User: What stands out on this target, a Trm112 family protein from a Verrucomicrobiae bacterium, is a phenylalanine in a loop, with hydrophobic neighbours on either side. The binder is a small helical protein.
Target sequence: MSDVPLPHPEPELLAILRCPETGQPLSLADPARFEALRGLFPADPGEGGEIQGALIREDGRRAYPIRNGFPILLIDAAAKVDMDSTQPC
Starting binder sequence: SPRKKRIVRMLIRMFRILIKRAKSKAQLKRRIKNARALYRNVLYNMGEPPSEKEVDEFIEIVLQ

Backbone model:
């Protein structure tokens, strides 16, 4: 007997997730960071749903979208955040 | 474990809904791929790493 689906991921679930590429911690992007990331996610022809949030990797170089109330932890769904390297020259 | 059982039940419920609502074969395939990835990710990080058999069983349950 199914109830209404979760409108967005449970905090306990989000705290468990790690980047599938590097194993680094992920955290929910705050609103300002999410707005900056929104346009960077690759098109996903299999998922037409609105991006509702993002999980940003600890180093800030990858973000994973939250669509349809659930995180997508596929490497090919990730935004590549082009930040300056940590070695400014 | 009670925490693992609760989390897995949550994942099953969520992915059954998402998979049932898929509107194309591409979307269905994508959601199954994500379900597999999420299950592995969560259980590995909880310290209860799943075998490949457990992953396959999870997907079978989700597809029912």
């Amino acid at each position: 007997m199914s109830d209404v689906p979760l409108p967005h991921p449970e905090p306990e679930l989000l705290a468990i997730l790690r980047c599938p590429e590097t194993g680094q911690p992920l955290s929910l992007a705050d609103p300002a960071r999410f707005e900056a990331l929104r346009g960077l996610f690759p098109a996903d022809p299999g998922e037409g749903g609105e991006i509702q949030g993002a999980l940003i990797r600890e180093d800030g170089r990858r973000a994973y979208p939250i669509r349809n109330g659930f995180p997508i932890l596929l490497i090919d769904a990730a935004a590549k955040v082009d930040m300056d390297s940590t070695q400014p020259c | 474990s009670p925490r693992k059982k609760r989390i897995v039940r949550m994942l099953i419920r969520m992915f059954r809904i998402l998979i049932k609502r898929a509107k194309s074969k591409a979307q269905l395939k994508r959601r199954i791929k994500n379900a597999r990835a999420l299950y592995r990710n969560v259980l590995y990080n909880m310290g209860e790493p799943p075998s490949e058999k457990e992953v396959d069983e999870f997907i079978e349950i989700v597809l029912q």
How does the binder meet that site?

Expert: The phenylalanine is the target's Phe70. In the starting model, helix 1 of the binder sets Met14, Phe15 and Leu18 against it, and Leu38 reaches it from helix 2. Around this greasy centre lies a charged rim: binder Arg3 and Arg6 pair with the target's Glu12, Arg30 with Asp44 and Asp76, and Arg31 with Glu47. Binder Asn34, Asn41 and Asn45 hydrogen-bond to the target's backbone. The structures and the binding effects are both computed estimates, and only experiments could confirm them.

User: Take four replacements together on helix 2: glutamine in place of Ala26, histidine in place of Arg30, leucine in place of Asn41 and glutamine in place of Asn45. What happens?

Expert: The modelled interface deteriorates, so the starting binder remains the working design. Arg30 gives up its salt bridges to the target's Asp44 and Asp76; His30 instead touches Pro45, Gly46 and Glu47 and hydrogen-bonds to the backbone of Pro45. Gln26 also gains a bond to that backbone. Leu41 and Gln45, however, lose the hydrogen bonds that the asparagines make to the backbone of Arg18 and Ile16. Those losses probably matter, though the four replacements can't be separated.

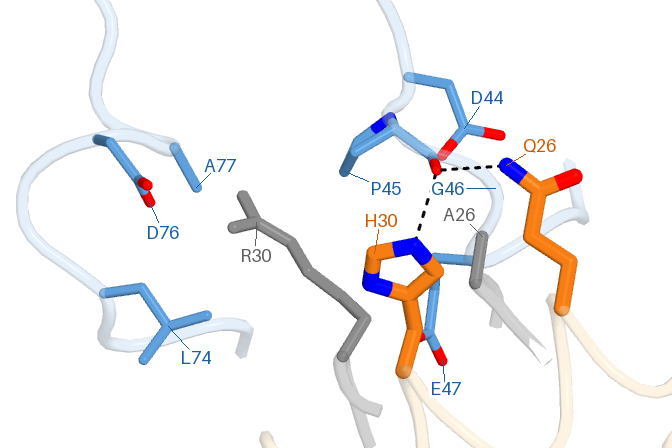
Histidine in place of Arg30 and glutamine in place of Ala26, with the old side chains gray, the new ones orange and target residues including Asp44, Pro45, Gly46 and Asp76 blue. These views use one predicted model apiece and draw its polar contacts as dashes; the text goes by what most predictions agree on, which may be fewer bonds.

User: What about alanine in place of Asn34, by itself?

Expert: It makes essentially no difference to predicted binding, and the working design stays as it is. Asn34 hydrogen-bonds to the target's backbone at Pro71 and Leu73 and touches Ile72. Ala34 keeps only the contact with Ile72. The likely reading is that these particular hydrogen bonds add little here.

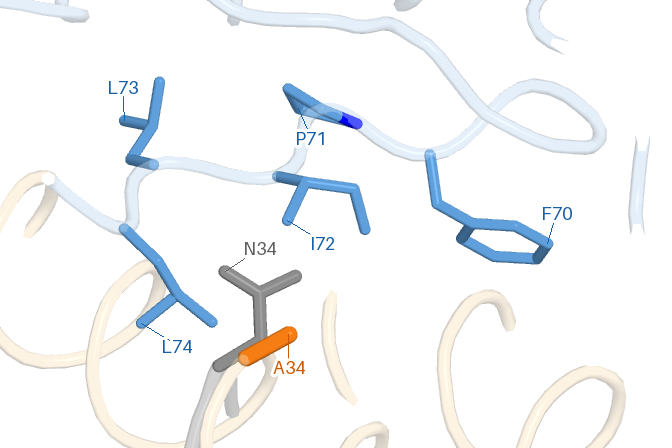
Alanine in place of Asn34, shown with the target's Phe70, Pro71, Ile72, Leu73 and Leu74.

User: Next, a design with phenylalanine in place of Arg13, asparagine in place of Arg21, glutamine in place of Arg30 and histidine in place of Met46?

Expert: The prediction places it level with the working design, which is kept. Gln30 loses the salt bridges to the target's Asp44 and Asp76 but still touches Asp44, Gly46 and Glu47. His46 leaves Ile16, which Met46 touches. Position 13 has no steady target contact with either residue, and position 21 has little to lose. Small gains elsewhere, such as Ile7 reaching the target's Leu13, may offset the losses.

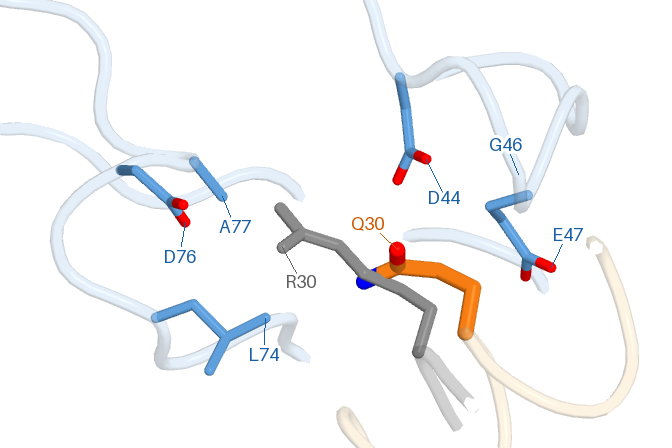
Glutamine in place of Arg30, shown with target residues including Asp44, Gly46, Glu47, Leu74 and Asp76.

User: Phe15 on helix 1 faces the target's Phe70. What does alanine in place of Phe15 do?

Expert: It comes out ahead in the prediction, and this single replacement is carried forward into the working design. That is surprising from the contacts: Phe15 lies against the target's Phe70, while Ala15 hardly reaches it. Some helix 2 contacts go as well, including the Lys33 salt bridge to Asp76 and the Asn34 hydrogen bond to the backbone of Pro71. Nothing in the listed contacts explains the gain.

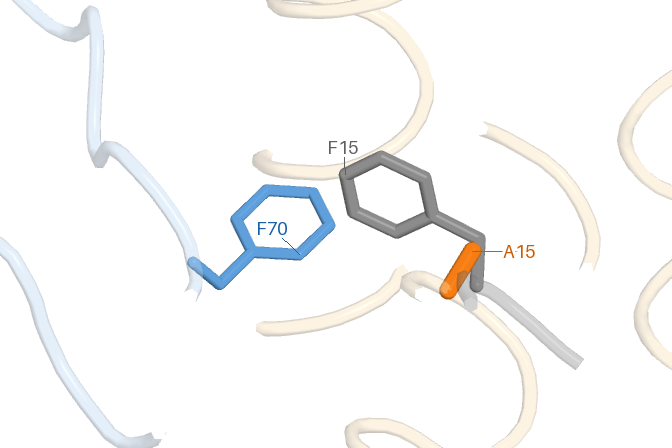
Alanine in place of Phe15, shown with the target's Phe70.

User: On that new working design, how do arginine in place of Lys33 and alanine in place of Asn45 fare together?

Expert: The pair is predicted to bind more weakly, so it is dropped. Arg33 still touches the target's Leu74 and gains a salt bridge to Asp76. Ala45 loses the hydrogen bond to the backbone of Ile16 and the contact with Ile16 itself, keeping only Arg18. The loss at position 45 may outweigh the new charge pair, although neither replacement is tested alone.

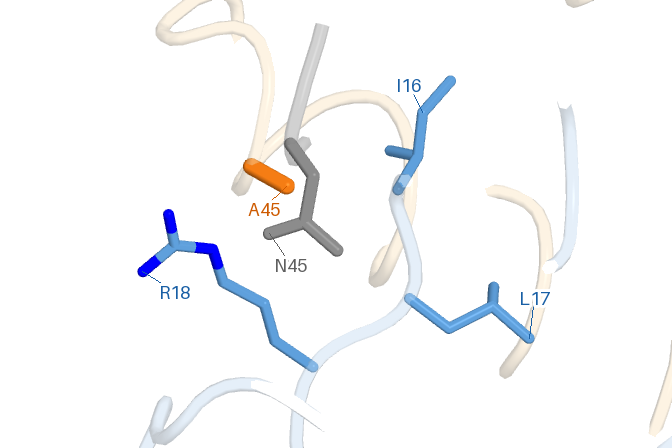
Alanine in place of Asn45, shown with the target's Ile16, Leu17 and Arg18.

User: And alanine in place of Val42, a smaller side chain on helix 2?

Expert: This one is expected to hurt, and the working design is unchanged. Val42 sits against the target's Leu13 and Ile16, whereas Ala42 only grazes them. Since this is the only replacement, the result belongs to position 42, and the lost hydrophobic contact is the likely reason.

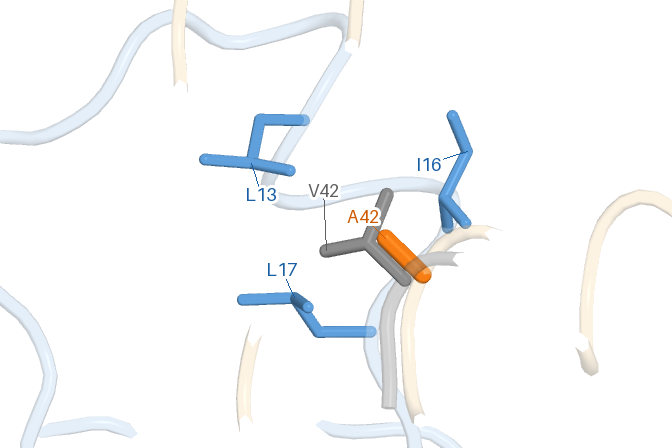
Alanine in place of Val42, shown with the target's Leu13, Ile16 and Leu17.

User: Consider leucine in place of Arg30, lysine in place of Arg31, isoleucine in place of Asn34 and glutamate in place of Asn45, all in one design.

Expert: It falls behind the working design in the prediction and is not kept. Leu30 trades the salt bridges to the target's Asp44 and Asp76 for contact with Pro45. Lys31 has no steady contact, where Arg31 pairs with Glu47. Glu45 loses the hydrogen bond to the backbone of Ile16. Ile34 does add Phe70 to its contacts with Ile72 and Leu74, but that extra grease probably doesn't repay the lost polar partners.

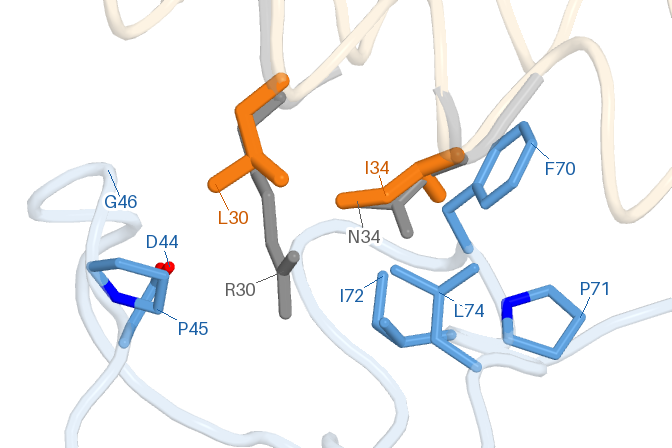
Isoleucine in place of Asn34 and leucine in place of Arg30, shown with target residues including Asp44, Pro45, Phe70, Ile72 and Leu74.

User: Now two tyrosines, in place of Met10 and Gln27, with glutamate in place of Lys33 and tryptophan in place of Asn45?

Expert: The modelled interaction gets weaker, and the working design stands. Tyr27 makes more contact than Gln27, touching the target's Pro45, Gly46 and Glu47 and hydrogen-bonding to the backbone of Gly48. Tyr10 keeps Leu13 but leaves Glu10, and Glu33 keeps Leu74. Trp45 loses both the contact with Ile16 and the hydrogen bond to its backbone, touching Arg18 and Gly23 instead. That loss is a plausible cause, but the design doesn't isolate it.

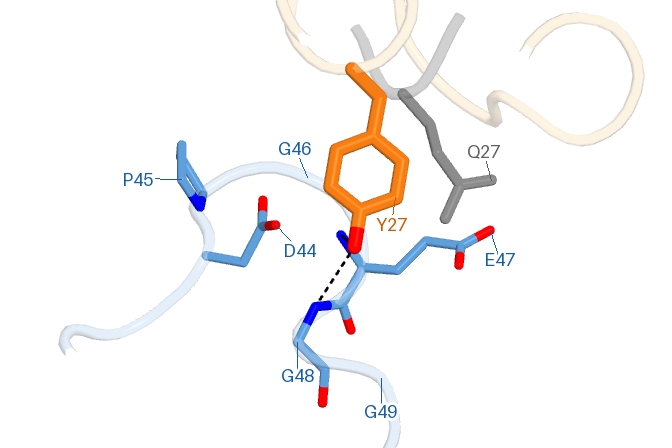
Tyrosine in place of Gln27, shown with target residues including Pro45, Gly46, Glu47 and Gly48.

User: Back on helix 1, what do asparagine in place of Ile17 and phenylalanine in place of Leu18 do together?

Expert: The modelled interface improves, and both replacements join the working design. Leu18 touches only the target's Phe70; Phe18 touches Phe70, Arg67 and Ile72. Position 17 has no steady target contact before or after. Nearby, Arg21 now reaches Asn68, and Gln27 hydrogen-bonds to Glu47. The broader reach of the larger aromatic ring probably helps, though the pair is tested only together.

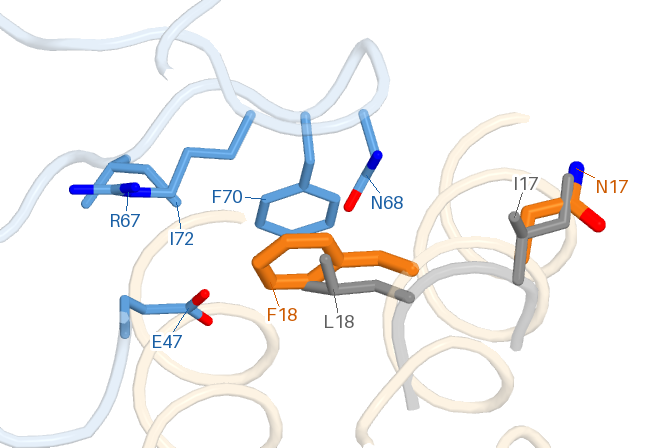
Phenylalanine in place of Leu18 and asparagine in place of Ile17, shown with the target's Glu47, Arg67, Asn68, Phe70 and Ile72.

User: Leu38 also faces the hydrophobic patch. Does isoleucine in its place change anything?

Expert: Yes, it is predicted to bind more weakly, and leucine stays. Yet Ile38 keeps the target's Phe70 and Pro71 and adds Leu73, while Asn34 regains hydrogen bonds to the backbone of Pro71 and Leu73. The contacts point the other way, so they don't explain this result.

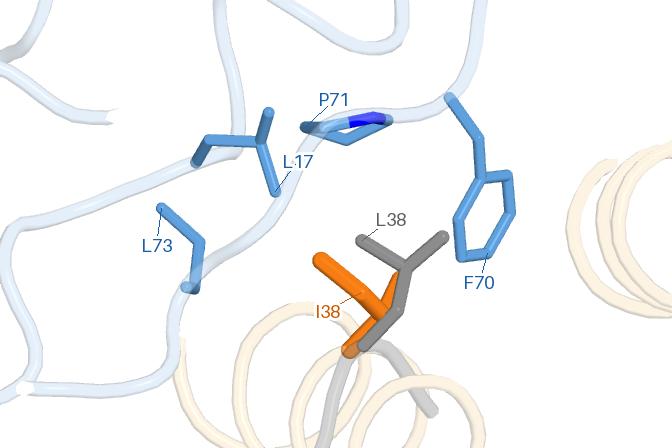
Isoleucine in place of Leu38, shown with the target's Leu17, Phe70, Pro71 and Leu73.

User: How about alanine in place of Arg21 combined with arginine in place of Ala26?

Expert: Predicted binding holds steady, and the working design is not updated. Ala21 all but loses the contact that Arg21 makes with the target's Asn68. Arg26, by contrast, settles against Pro45 and Gly46, where Ala26 has only a marginal touch. The gain and the loss may cancel.

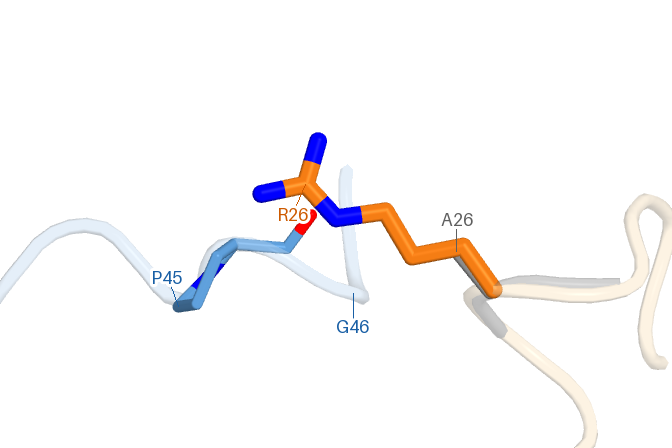
Arginine in place of Ala26, shown with the target's Pro45 and Gly46.

User: Then glutamine in place of Arg30 with phenylalanine in place of Met46?

Expert: Here the modelled interface deteriorates, and the pair is set aside. Gln30 touches the target's Gly46 and Glu47 but loses the salt bridges to Asp44 and Asp76. Phe46 nearly loses Ile16. The missing charge pairs may contribute, but glutamine at position 30 is neutral in the earlier four-replacement design, so it can't be blamed with confidence.

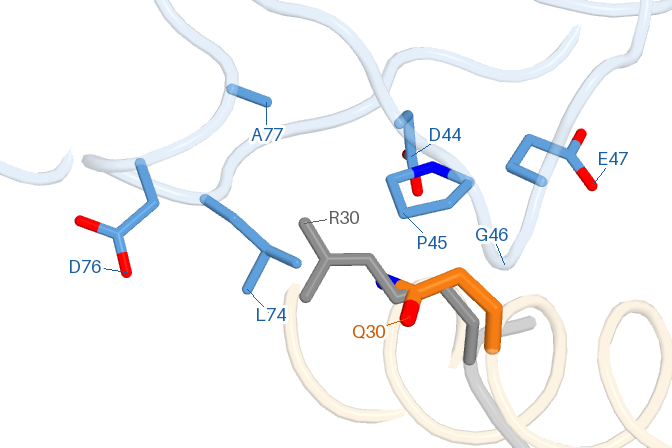
Glutamine in place of Arg30, shown with target residues including Asp44, Gly46, Glu47, Leu74 and Asp76.

User: Try four on helix 2: arginine in place of Ala26, arginine in place of Lys29, glutamate in place of Lys33 and alanine in place of Asn34.

Expert: This combination is predicted to bind more tightly, and all four replacements enter the working design. Arg26 gains contact with the target's Pro45 and Gly46. Glu33 keeps the contact with Leu74, Ala34 keeps Ile72 but drops Leu74, and position 29 has no steady target contact either way. The contact gained by Arg26 may help, but the same gain appears in the neutral design with Ala21, so the source of the improvement remains open.

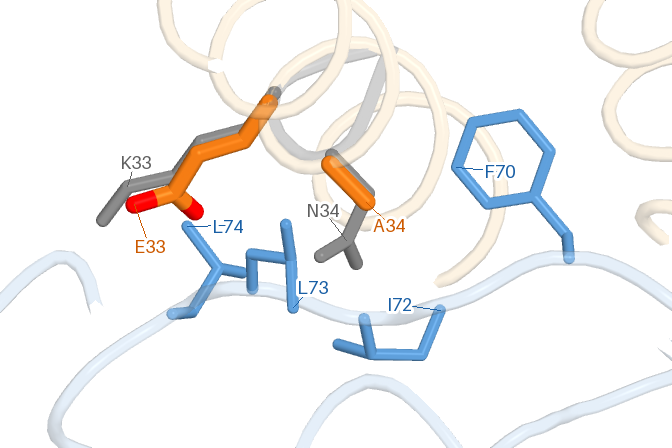
Alanine in place of Asn34 and glutamate in place of Lys33, shown with the target's Phe70, Ile72, Leu73 and Leu74.

User: In this updated design, what does valine in place of Leu38 do?

Expert: Nothing noticeable in the prediction, so leucine remains. Val38 keeps the target's Phe70 and Pro71 and adds Leu73. Both side chains are hydrophobic, which probably lets either serve here.

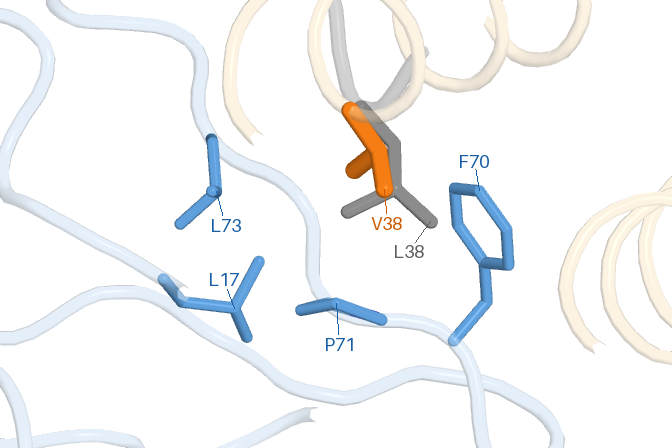
Valine in place of Leu38, shown with the target's Leu17, Phe70, Pro71 and Leu73.

User: And threonine in place of Ala34?

Expert: It is predicted to perform about as well as alanine, which is kept. Thr34 touches the target's Phe70 as well as Ile72, and Leu38 picks up Leu73. The added contact brings no visible benefit, so this spot seems undemanding towards small side chains.

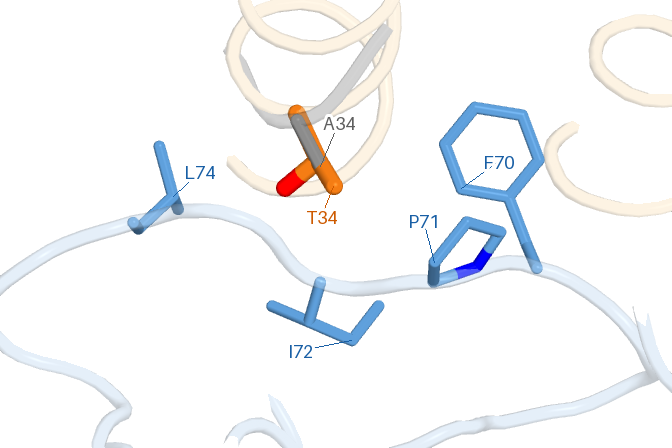
Threonine in place of Ala34, shown with the target's Phe70, Pro71, Ile72 and Leu74.

User: What if alanine replaces Arg21, glutamine replaces Arg30, aspartate replaces Glu33 and methionine replaces Ala37?

Expert: The design comes out behind in the prediction, and none of the four is kept. Gln30 loses the salt bridges to the target's Asp44 and Asp76 and most other contact. Asp33, shorter than glutamate, hardly reaches Leu74, and Ala21 largely gives up Asn68. Met37 gains Pro20, Leu73 and Leu74, but this new hydrophobic contact probably doesn't make up for the losses around it.

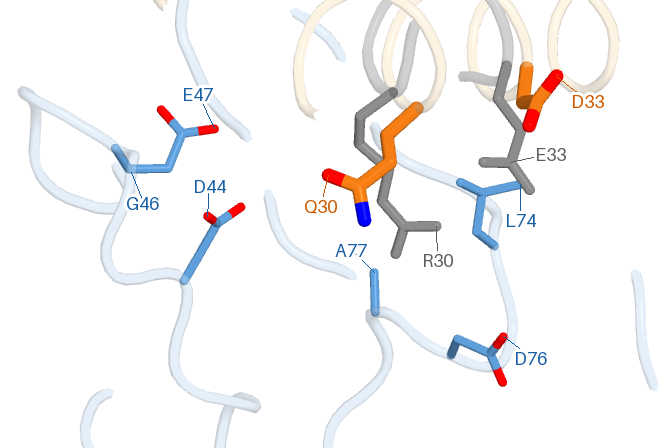
Glutamine in place of Arg30 and aspartate in place of Glu33, shown with target residues including Asp44, Gly46, Leu74 and Asp76.

User: Next, glutamate in place of Arg3, methionine in place of Arg21, threonine in place of Arg31 and arginine in place of Leu38?

Expert: This is expected to hurt badly, by a wide margin, and the working design stays. Glu3 puts a negative charge near the target's Glu12, where Arg3 forms a salt bridge. Thr31 loses the pairing with Glu47, and Arg38 leaves Phe70, keeping only Pro71. Met21 still touches Asn68. Like charges at one end and a charged side chain in the greasy centre are the likely problems, though their shares are unknown.

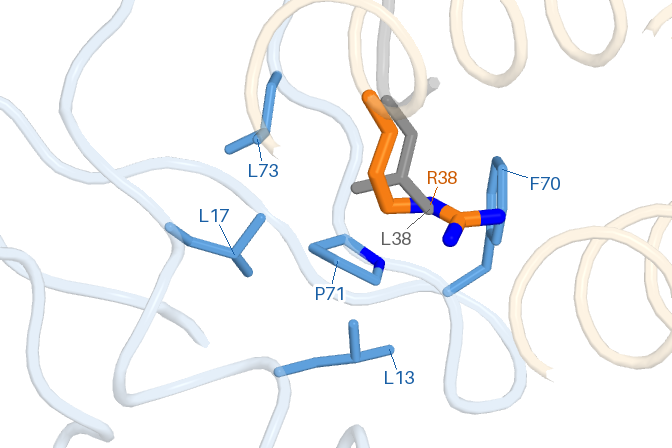
Arginine in place of Leu38, shown with the target's Leu13, Leu17, Phe70, Pro71 and Leu73.

User: Isoleucine in place of Arg21, with glutamine in place of Arg26?

Expert: The two leave predicted binding about where it is, and the working design keeps its arginines. Ile21 still touches the target's Asn68, and Gln26 still touches Pro45 and Gly46. Preserved contacts fit the unchanged result.

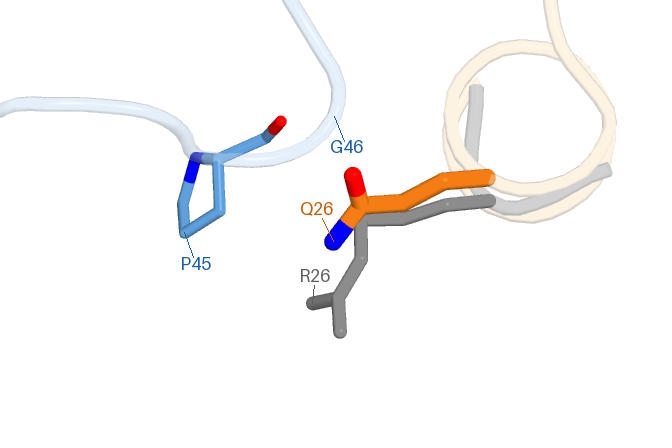
Glutamine in place of Arg26, shown with the target's Pro45 and Gly46.

User: And leucine in place of Ile7, on helix 1?

Expert: Again the prediction hardly moves, and isoleucine stays. Leu7 touches the same target residues, Glu12 and Ile16, and the two side chains are alike in size and greasiness.

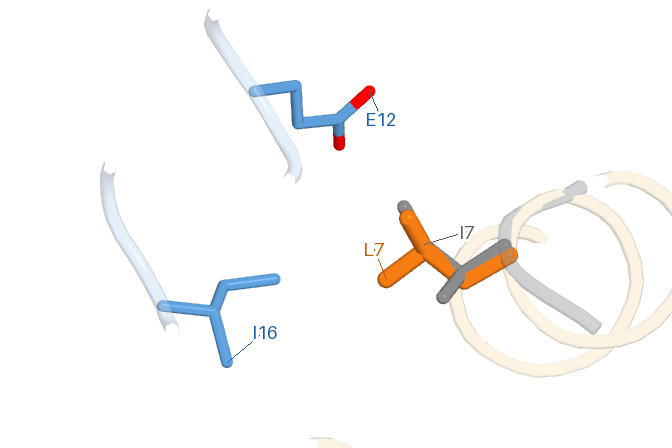
Leucine in place of Ile7, shown with the target's Glu12 and Ile16.

User: Which design is best overall, then?

Expert: It is the working design that carries Ala15, Asn17, Phe18, Arg26, Arg29, Glu33 and Ala34. It is predicted to bind far more tightly than the starting binder.
Best design sequence: SPRKKRIVRMLIRMARNFIKRAKSKRQLRRRIEAARALYRNVLYNMGEPPSEKEVDEFIEIVLQ

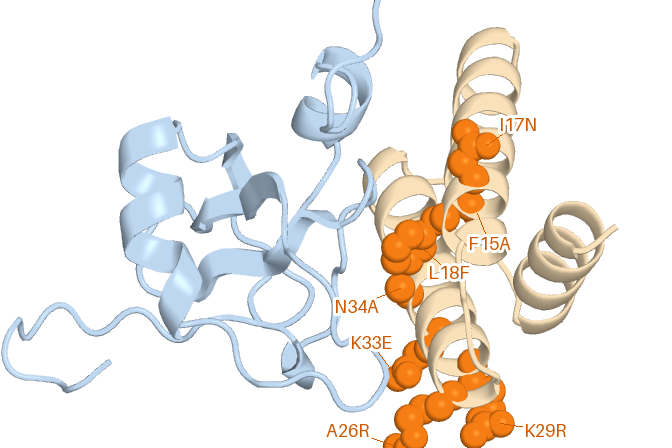
The whole complex, with the target pale blue, the binder pale orange and the side chains that differ from the start shown as orange spheres.

User: So what does this target want from a binder?

Expert: The predictions favor a hydrophobic centre. Phe18 covers the target's Phe70, Arg67 and Ile72, and position 38 suits leucine or valine better than isoleucine; arginine there appears only in the design that fares far worse. Val42 should keep its bulk against Leu13 and Ile16. More grease isn't always better, since Ala15 beats Phe15.

Around that centre, the predictions favor positive charge facing the target's acids: Arg3 and Arg6 at Glu12, Arg30 at Asp44 and Asp76, and Arg31 at Glu47. The case for Arg30 is suggestive, because glutamine there is neutral in one combination and weaker in two. Avoid a negative charge at position 3.

Asn45, bonded to the backbone of Ile16, looks worth keeping: glutamine, alanine, glutamate and tryptophan all appear in weaker designs, though never alone. Asn41 has similar but thinner support. Positions 7, 21, 26 and 34 look more forgiving, provided that position 7 stays hydrophobic and position 34 stays small or polar.